Mutating a minibinder against uridine kinase

This site on uridine kinase mixes nonpolar side chains with charges of both signs and exposed loop backbone. A binder has to cover the greasy surface while leaving the polar groups with partners or access to water. All structures and outcomes here are computed, and none comes from an assay.

Target sequence: MTKNNAQHIPEKPKSPDSCRPDFSPLFRQIDALLAAKAQVLVAIDGNSGAGKTALAEHLTQVYDCNVFHMDDFFLPPELKSMDRLNEPGGNVDYHRFKEEVIMGLLRHRPFQYRVYDCRRQAFTHEVAVTPKPLNIIEGVYSLQPTLIDHYDLKVFLSVGAAEQSRRILERNGPALHRRFLNEWIPLENRYFQELAIAGKCDLVFST

Starting binder: GELTQAEADEVRRELADEYGEERVDELYDYARDLLAKQGQPDMSYQQIAQYLKLMKRNSPFDFFAELRR

A model of the two together, with the target as the first chain:
Amino acid sequence: MTKNNAQHIPEKPKSPDSCRPDFSPLFRQIDALLAAKAQVLVAIDGNSGAGKTALAEHLTQVYDCNVFHMDDFFLPPELKSMDRLNEPGGNVDYHRFKEEVIMGLLRHRPFQYRVYDCRRQAFTHEVAVTPKPLNIIEGVYSLQPTLIDHYDLKVFLSVGAAEQSRRILERNGPALHRRFLNEWIPLENRYFQELAIAGKCDLVFST
Amino acid sequence: GELTQAEADEVRRELADEYGEERVDELYDYARDLLAKQGQPDMSYQQIAQYLKLMKRNSPFDFFAELRR
Repeated sequence: MTKNNAQHIPEKPKSPDSCRPDFSPLFRQIDALLAAKAQVLVAIDGNSGAGKTALAEHLTQVYDCNVFHMDDFFLPPELKSMDRLNEPGGNVDYHRFKEEVIMGLLRHRPFQYRVYDCRRQAFTHEVAVTPKPLNIIEGVYSLQPTLIDHYDLKVFLSVGAAEQSRRILERNGPALHRRFLNEWIPLENRYFQELAIAGKCDLVFST
Repeated sequence: GELTQAEADEVRRELADEYGEERVDELYDYARDLLAKQGQPDMSYQQIAQYLKLMKRNSPFDFFAELRR
């Protein structure tokens, strides 16, 4: 889409497969928040395969920002109780995310957080964080109820089931694709549905 | 709810078909040990089967194929 006003007039029909969302509303709200506050927290939740990581990466090219990935905060085995595994969003270590990241950000001073590597079943390293005006939290489960009230802006990225499946097969290969379709996407959808996640967001984009 | 005996047997069968009998025995031992460390040492066969089903569902990768002790 060109930025000339005449060029924004829709002259061509959009192809269903070539459309990308217009993220202008997101940039406008981030700009407004940065003008009003010294520290801004933006959460990007949404379907696996919807482009959350890519959007977060794009934001680092536009803004001076930190990015935090929920994939670094999966629940270690010793905390995987029966009750926790039955809870919508229960496979994320949201207590540790709150204590190590959210509370660290709120102190407005350098801090560090631990990265849990699920394949190695271990905390493998720490990440040092310096204060920045913009802080992006991205990943499925970012809007878990104990975390949600800390965010200044809440974004949901959705993708249709057929396109989601295609993207995940391309990204992760056939073995993980089966696990996504049969196990993880249903769990993620339970979280989205039972906790009404998209309805709690300020912005929703179809990708 | 708690699985029936038949449902627990089906969980074991499915795991054995996917990972093999020796690996399934290791998974049951691992689950039993992990539950004991959580203060739940006396879980029944049906409860351990339910736990393995939930762990498989919640794992972000094929954890059971690569589990280390």

The 69-residue binder starts with helix 3 against target M82 and L85, and the following loop against target F74, C118 and R119. Below, residues numbered up to 69 are the binder's, and higher numbers are the target's. Each trial mutates the parent, meaning the best design so far.

1. If Y19E, Y51V and L54Y are introduced, binding is predicted to weaken sharply. In the parent, Y51 and L54 both rest on target M82 and L85, and Y51 hydrogen bonds to the K80 backbone, while Y19 has no lasting contact. The variant cannot be placed reliably. Valine cannot supply that hydrogen bond and tyrosine may crowd position 54, but the cause remains a guess. The starting design stays the parent.

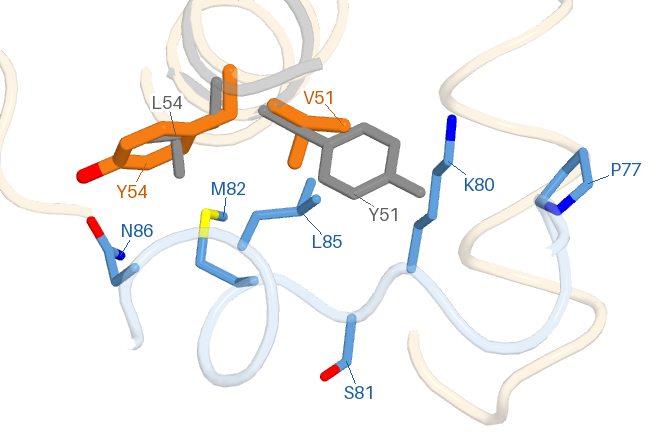
L54Y and Y51V laid onto the parent's pose near target K80, M82, L85 and N86, with old side chains gray, new ones orange and target residues blue. Dashes in these pictures mark polar contacts in a single prediction; a bond that most other predictions lack is treated as absent in the text.

2. The modelled interface after K56Y, F61I and F63L is plausibly far more stable. K56 pairs with target E183 but also sits near the positive R179. Tyrosine lies against both and keeps the backbone hydrogen bond to R179, so it may relieve repulsion while adding packing. I61 still covers C118 and R119, and its lost backbone bond to R179 is replaced by one from S59. L63 lets go of Q121, while E66 leaves R119 and reaches P77. No mutation can be credited alone, and all three enter the new parent.

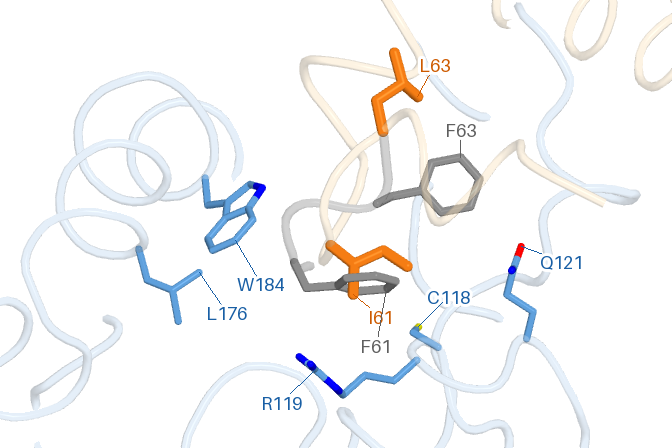
F61I and F63L with target C118, R119, Q121 and W184.

3. On this prediction, M55Q, R57K and N58R would make binding much weaker. The parent's M55 lies on target K80 and L85, R57 on L187, and N58 on both leucines. No dependable pose emerges for the variant. A polar glutamine and a newly charged position 58 may suit this nonpolar patch poorly. The parent is kept.

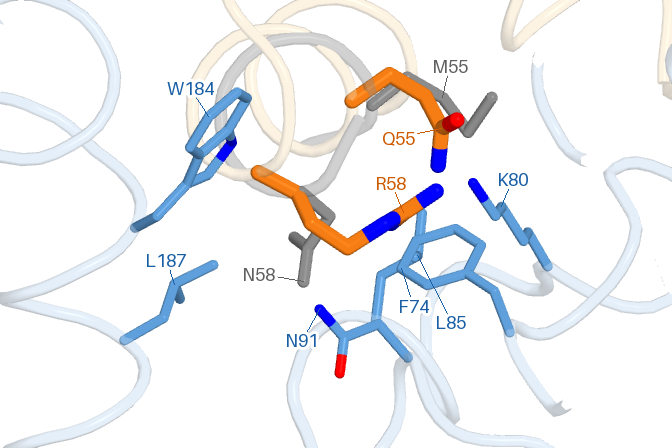
N58R and M55Q laid onto the parent's pose near target K80, L85, N91 and L187.

4. If L54P, I61V and R68K are introduced, binding is expected to weaken greatly. The variant's placement is too uncertain to assign contacts. Proline lacks a backbone NH and may distort helix 3 where L54 meets target M82, L85 and N86. Valine also shortens the side chain facing C118 and R119, whereas R68 has no regular partner to lose. None is carried forward.

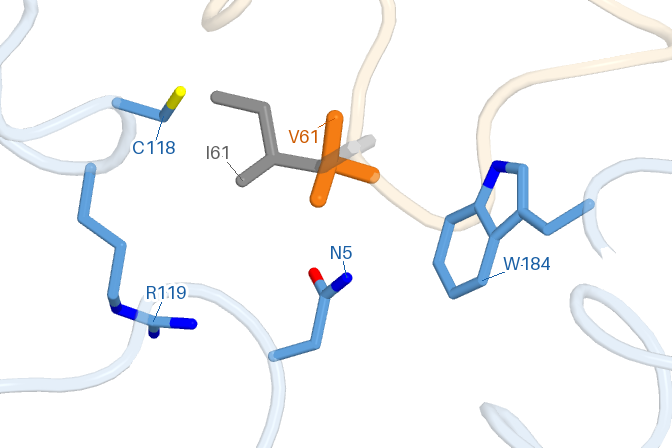
I61V laid onto the parent's pose near target C118, R119 and W184.

5. The computed interface after Q38F, L54K and R57K is plausibly much less stable. Q38 hydrogen bonds to the backbone of target P77 and K80, which a phenyl ring cannot do, and K54 would bring a charge against M82 and L85. R57K keeps its charge but reshapes the contact with L187. These are inferences from the parent, which stays, because the variant has no trustworthy pose.

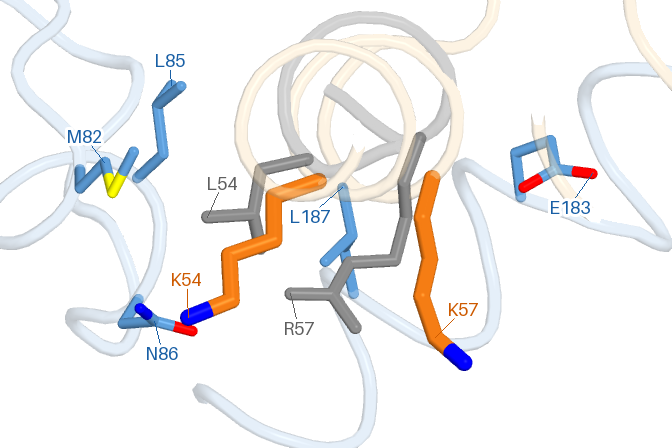
R57K and L54K laid onto the parent's pose near target M82, L85, E183 and L187.

6. On this prediction, L54P, N58W and P60S would make binding far weaker. The mutations put a proline into helix 3, enlarge the residue facing target L85 and L187, and remove the loop proline that sits on F74 and C118. Either proline change could disturb the backbone, but without a reliable pose the three effects cannot be separated. The parent is unchanged.

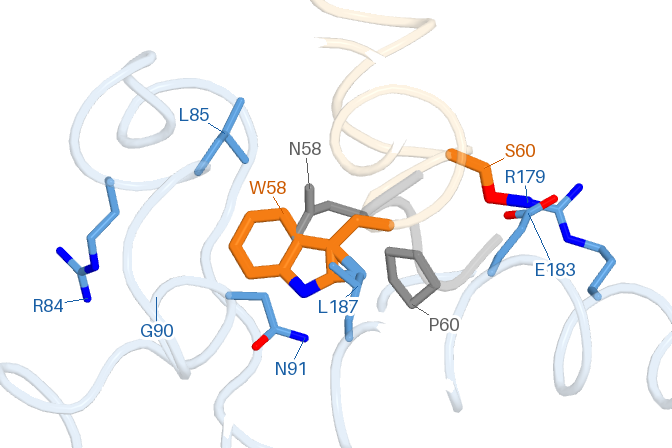
N58W and P60S with target L85, G90, N91 and L187.

7. If S59D, P60A and R69Q are introduced, binding is predicted to weaken. D59 only grazes target R179 and W184, where serine makes backbone hydrogen bonds. A60 loses F74 and C118, and Q69 loses Q121. The binder shifts, and although N58 gains hydrogen bonds to L85 and N91, M55 leaves K80 and R57 leaves L187. The original loop may help set the binder's position. The parent stays.

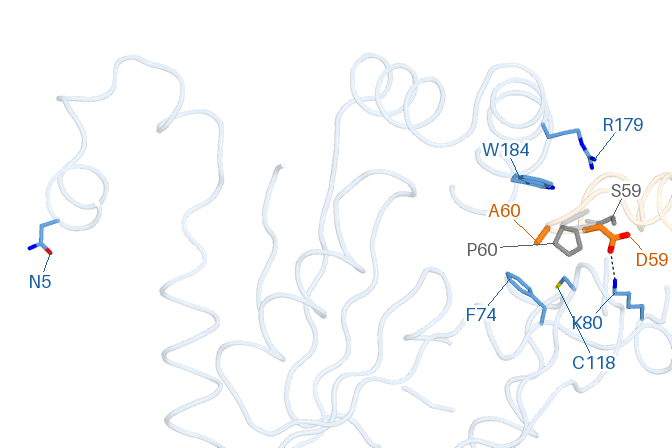
S59D and P60A with target F74, C118, R179 and W184.

8. The modelled interface after R57N, S59L and E66S is plausibly far less stable. Residue 57 moves from target L187 to E183, and L59 keeps the backbone bond to W184 but drops the one to R179. Serine at 66 gives up both the packing on P77 and the salt bridge with K80. New hydrogen bonds from Y30 to Q121 and from N58 to N91 apparently do not compensate, and the mutations are discarded.

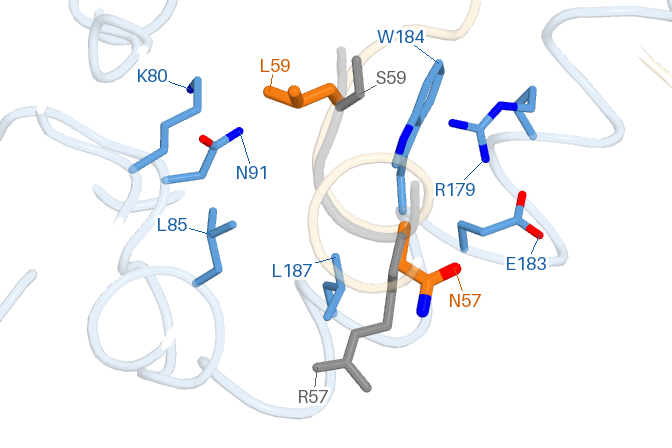
S59L and R57N with target R179, E183, W184 and L187.

9. On this prediction, Q46R, R57D and N58W would make binding stronger. Tryptophan keeps the contacts of N58 with target L85 and L187, extends across G89, G90, N91 and Y141, and hydrogen bonds to the L85 backbone. Glycines leave the main chain exposed, which plausibly suits a broad, flat ring. D57 gains a backbone bond to W184 but lies against the like-charged E183, and position 46 stays out of steady contact. The contacts point to W58, though it is not tested alone. This variant becomes the parent.

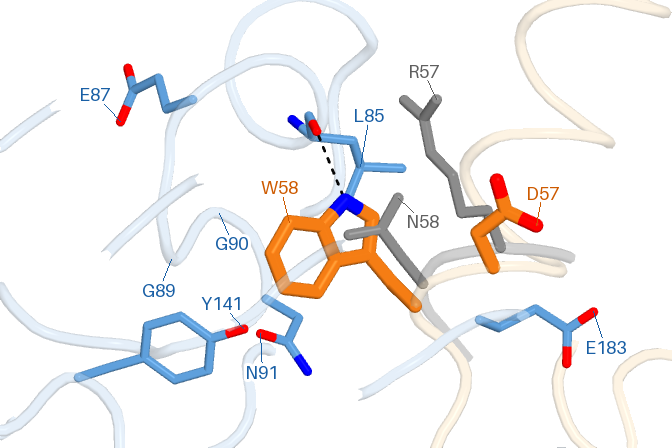
N58W and R57D with target L85, G89, G90, N91, Y141 and E183.

10. If Q47E, L54N and S59T are introduced, binding is expected to weaken sharply. N54 gains a hydrogen bond to target N86 but loses M82, and T59 loses the backbone bond to W184. Position 47 only brushes M82 either way. Further off, L34 and Q38 lose their contacts with P77, and P60 trades F74 for W184. The new polar bond seems a poor exchange for these scattered losses, and the parent is retained.

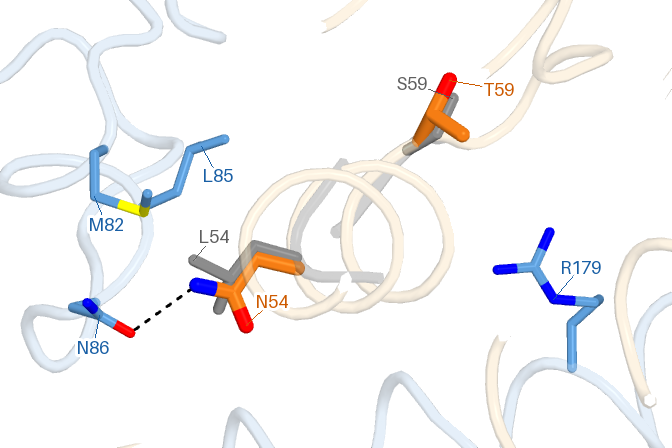
L54N and S59T with target M82, L85, N86 and R179.

11. The computed interface after L54F, A65Y and E66D is plausibly much less stable. F54 touches the same target residues as leucine, and Y65 adds packing and hydrogen bonds at R119 and Q121. However, the shorter D66 loses P77 and the K80 salt bridge, and Q38 loses its bond to the P77 backbone. Reach at position 66 may matter as well as charge, though the contacts do not fully explain so large a drop. The parent stays.

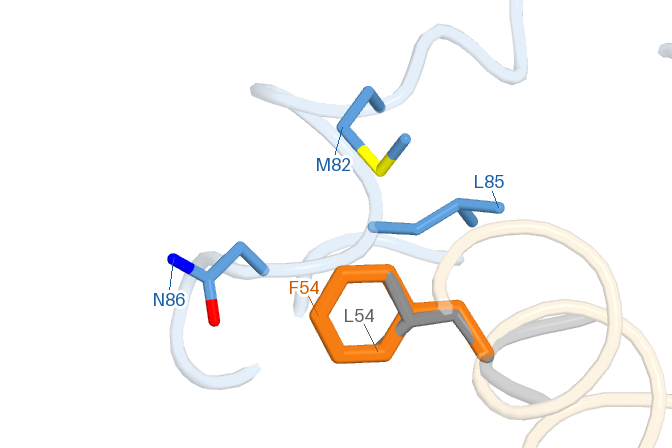
L54F with target M82, L85 and N86.

12. On this prediction, A36E, S59D and P60S would make binding weaker. D59 forms a salt bridge with target R179 and leans on W184, but loses the backbone bonds to both. S60 leaves F74 and C118, and E66 loses its pairing with K80. Position 36 has no consistent contact before or after. The new ion pair apparently cannot replace the original loop's fit, so nothing is carried forward.

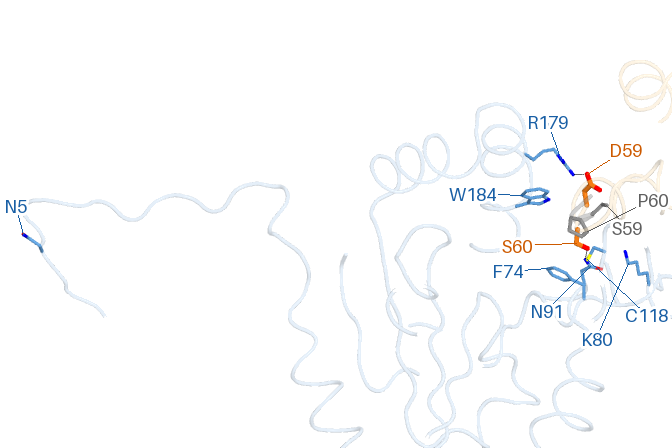
P60S and S59D with target F74, K80, C118, R179 and W184.

13. If Q50E, D57R and W58H are introduced, binding is predicted to weaken greatly. E50 still rests on target M82, and R57 turns the like-charge contact with E183 into a salt bridge. H58 keeps the hydrogen bond to the L85 backbone but no longer covers G89, G90 or Y141. Y51 also loses L85, and E66 switches from K80 to R119. Lost packing plausibly outweighs the better charge match. The parent is kept.

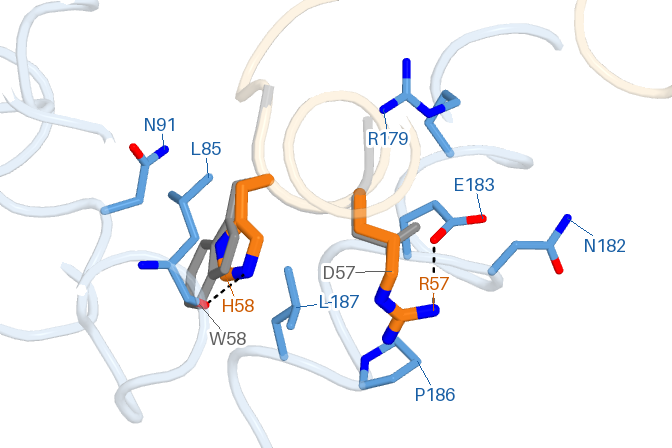
W58H and D57R with target L85, N91, E183 and L187.

14. The modelled interface after T4S, D57R and W58F is plausibly far less stable. Position 4 has no lasting contact, and R57 keeps the backbone bond to target W184 while lying on L187. F58 covers L85, G90, N91 and L187, but misses G89 and Y141 and has no ring NH for the L85 backbone. This suggests that a smaller aromatic is insufficient, although D57R accompanies both replacements of W58 and may share the cost. The parent is unchanged.

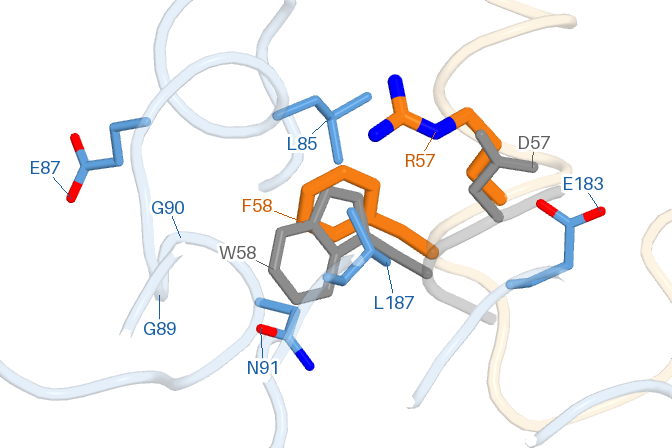
W58F and D57R with target L85, G89, G90, N91, E183 and L187.

15. On this prediction, L54V, Y56E and S59W would make binding much weaker. No reliable placement is found, so any explanation rests on the parent's contacts. Valine has less reach toward target M82, L85 and N86, glutamate replaces a ring with a negative charge beside E183, and tryptophan may be too bulky for the loop at 59. The parent stays.

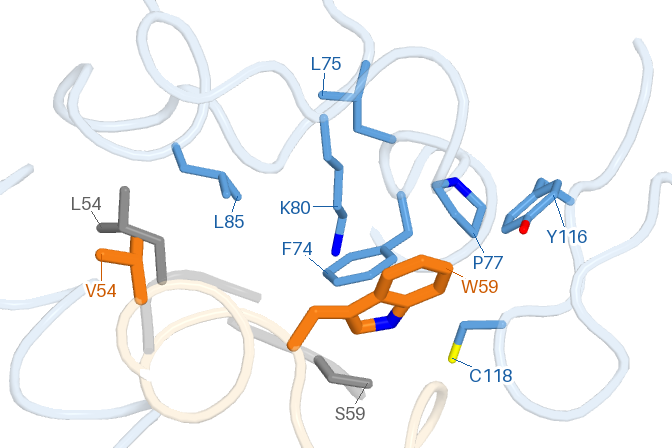
S59W and L54V laid onto the parent's pose near target F74, P77, K80, L85 and C118.

The best design overall comes from trial 9. It carries Q46R, K56Y, R57D, N58W, F61I and F63L, has a confidently modelled interface, and is predicted to bind far better than the start.

Final binder: GELTQAEADEVRRELADEYGEERVDELYDYARDLLAKQGQPDMSYRQIAQYLKLMYDWSPIDLFAELRR

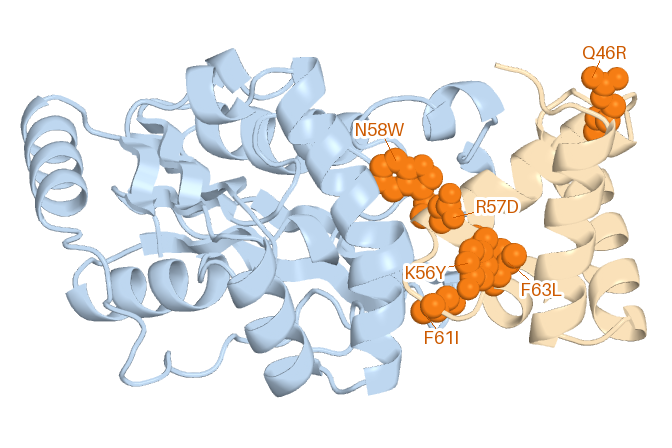
The whole final complex, with the target pale blue, the binder pale orange and side chains that differ from the start as orange spheres.

The predictions favor a binder whose helix 3 presents a largely nonpolar face, with Y51, L54 and M55 gathered around target L85, and Q50 helping to cover M82. They favor tyrosine at 56, lying across the oppositely charged R179 and E183, and tryptophan at 58, which offers both a hydrogen bond to the L85 backbone and enough ring surface to reach G89, G90 and Y141. Aspartate is accommodated at 57, but its own contribution is unresolved.

In the loop, the favored residues are a small serine at 59, whose backbone bonds to R179 and W184, proline at 60 against F74 and C118, and a nonpolar isoleucine at 61 against C118 and R119. Around target P77 and K80, the predictions favor leucine at 34 for packing, glutamine at 38 for hydrogen bonds to the backbone, and glutamate at 66 with the length to form a salt bridge.

They disfavor designs that replace L54, alter S59 or P60, shrink the ring at 58 or shorten E66, and an added salt bridge or hydrogen bond does not rescue those that lose packing elsewhere. Because every trial changes several residues together, each of these preferences is inferred from combinations.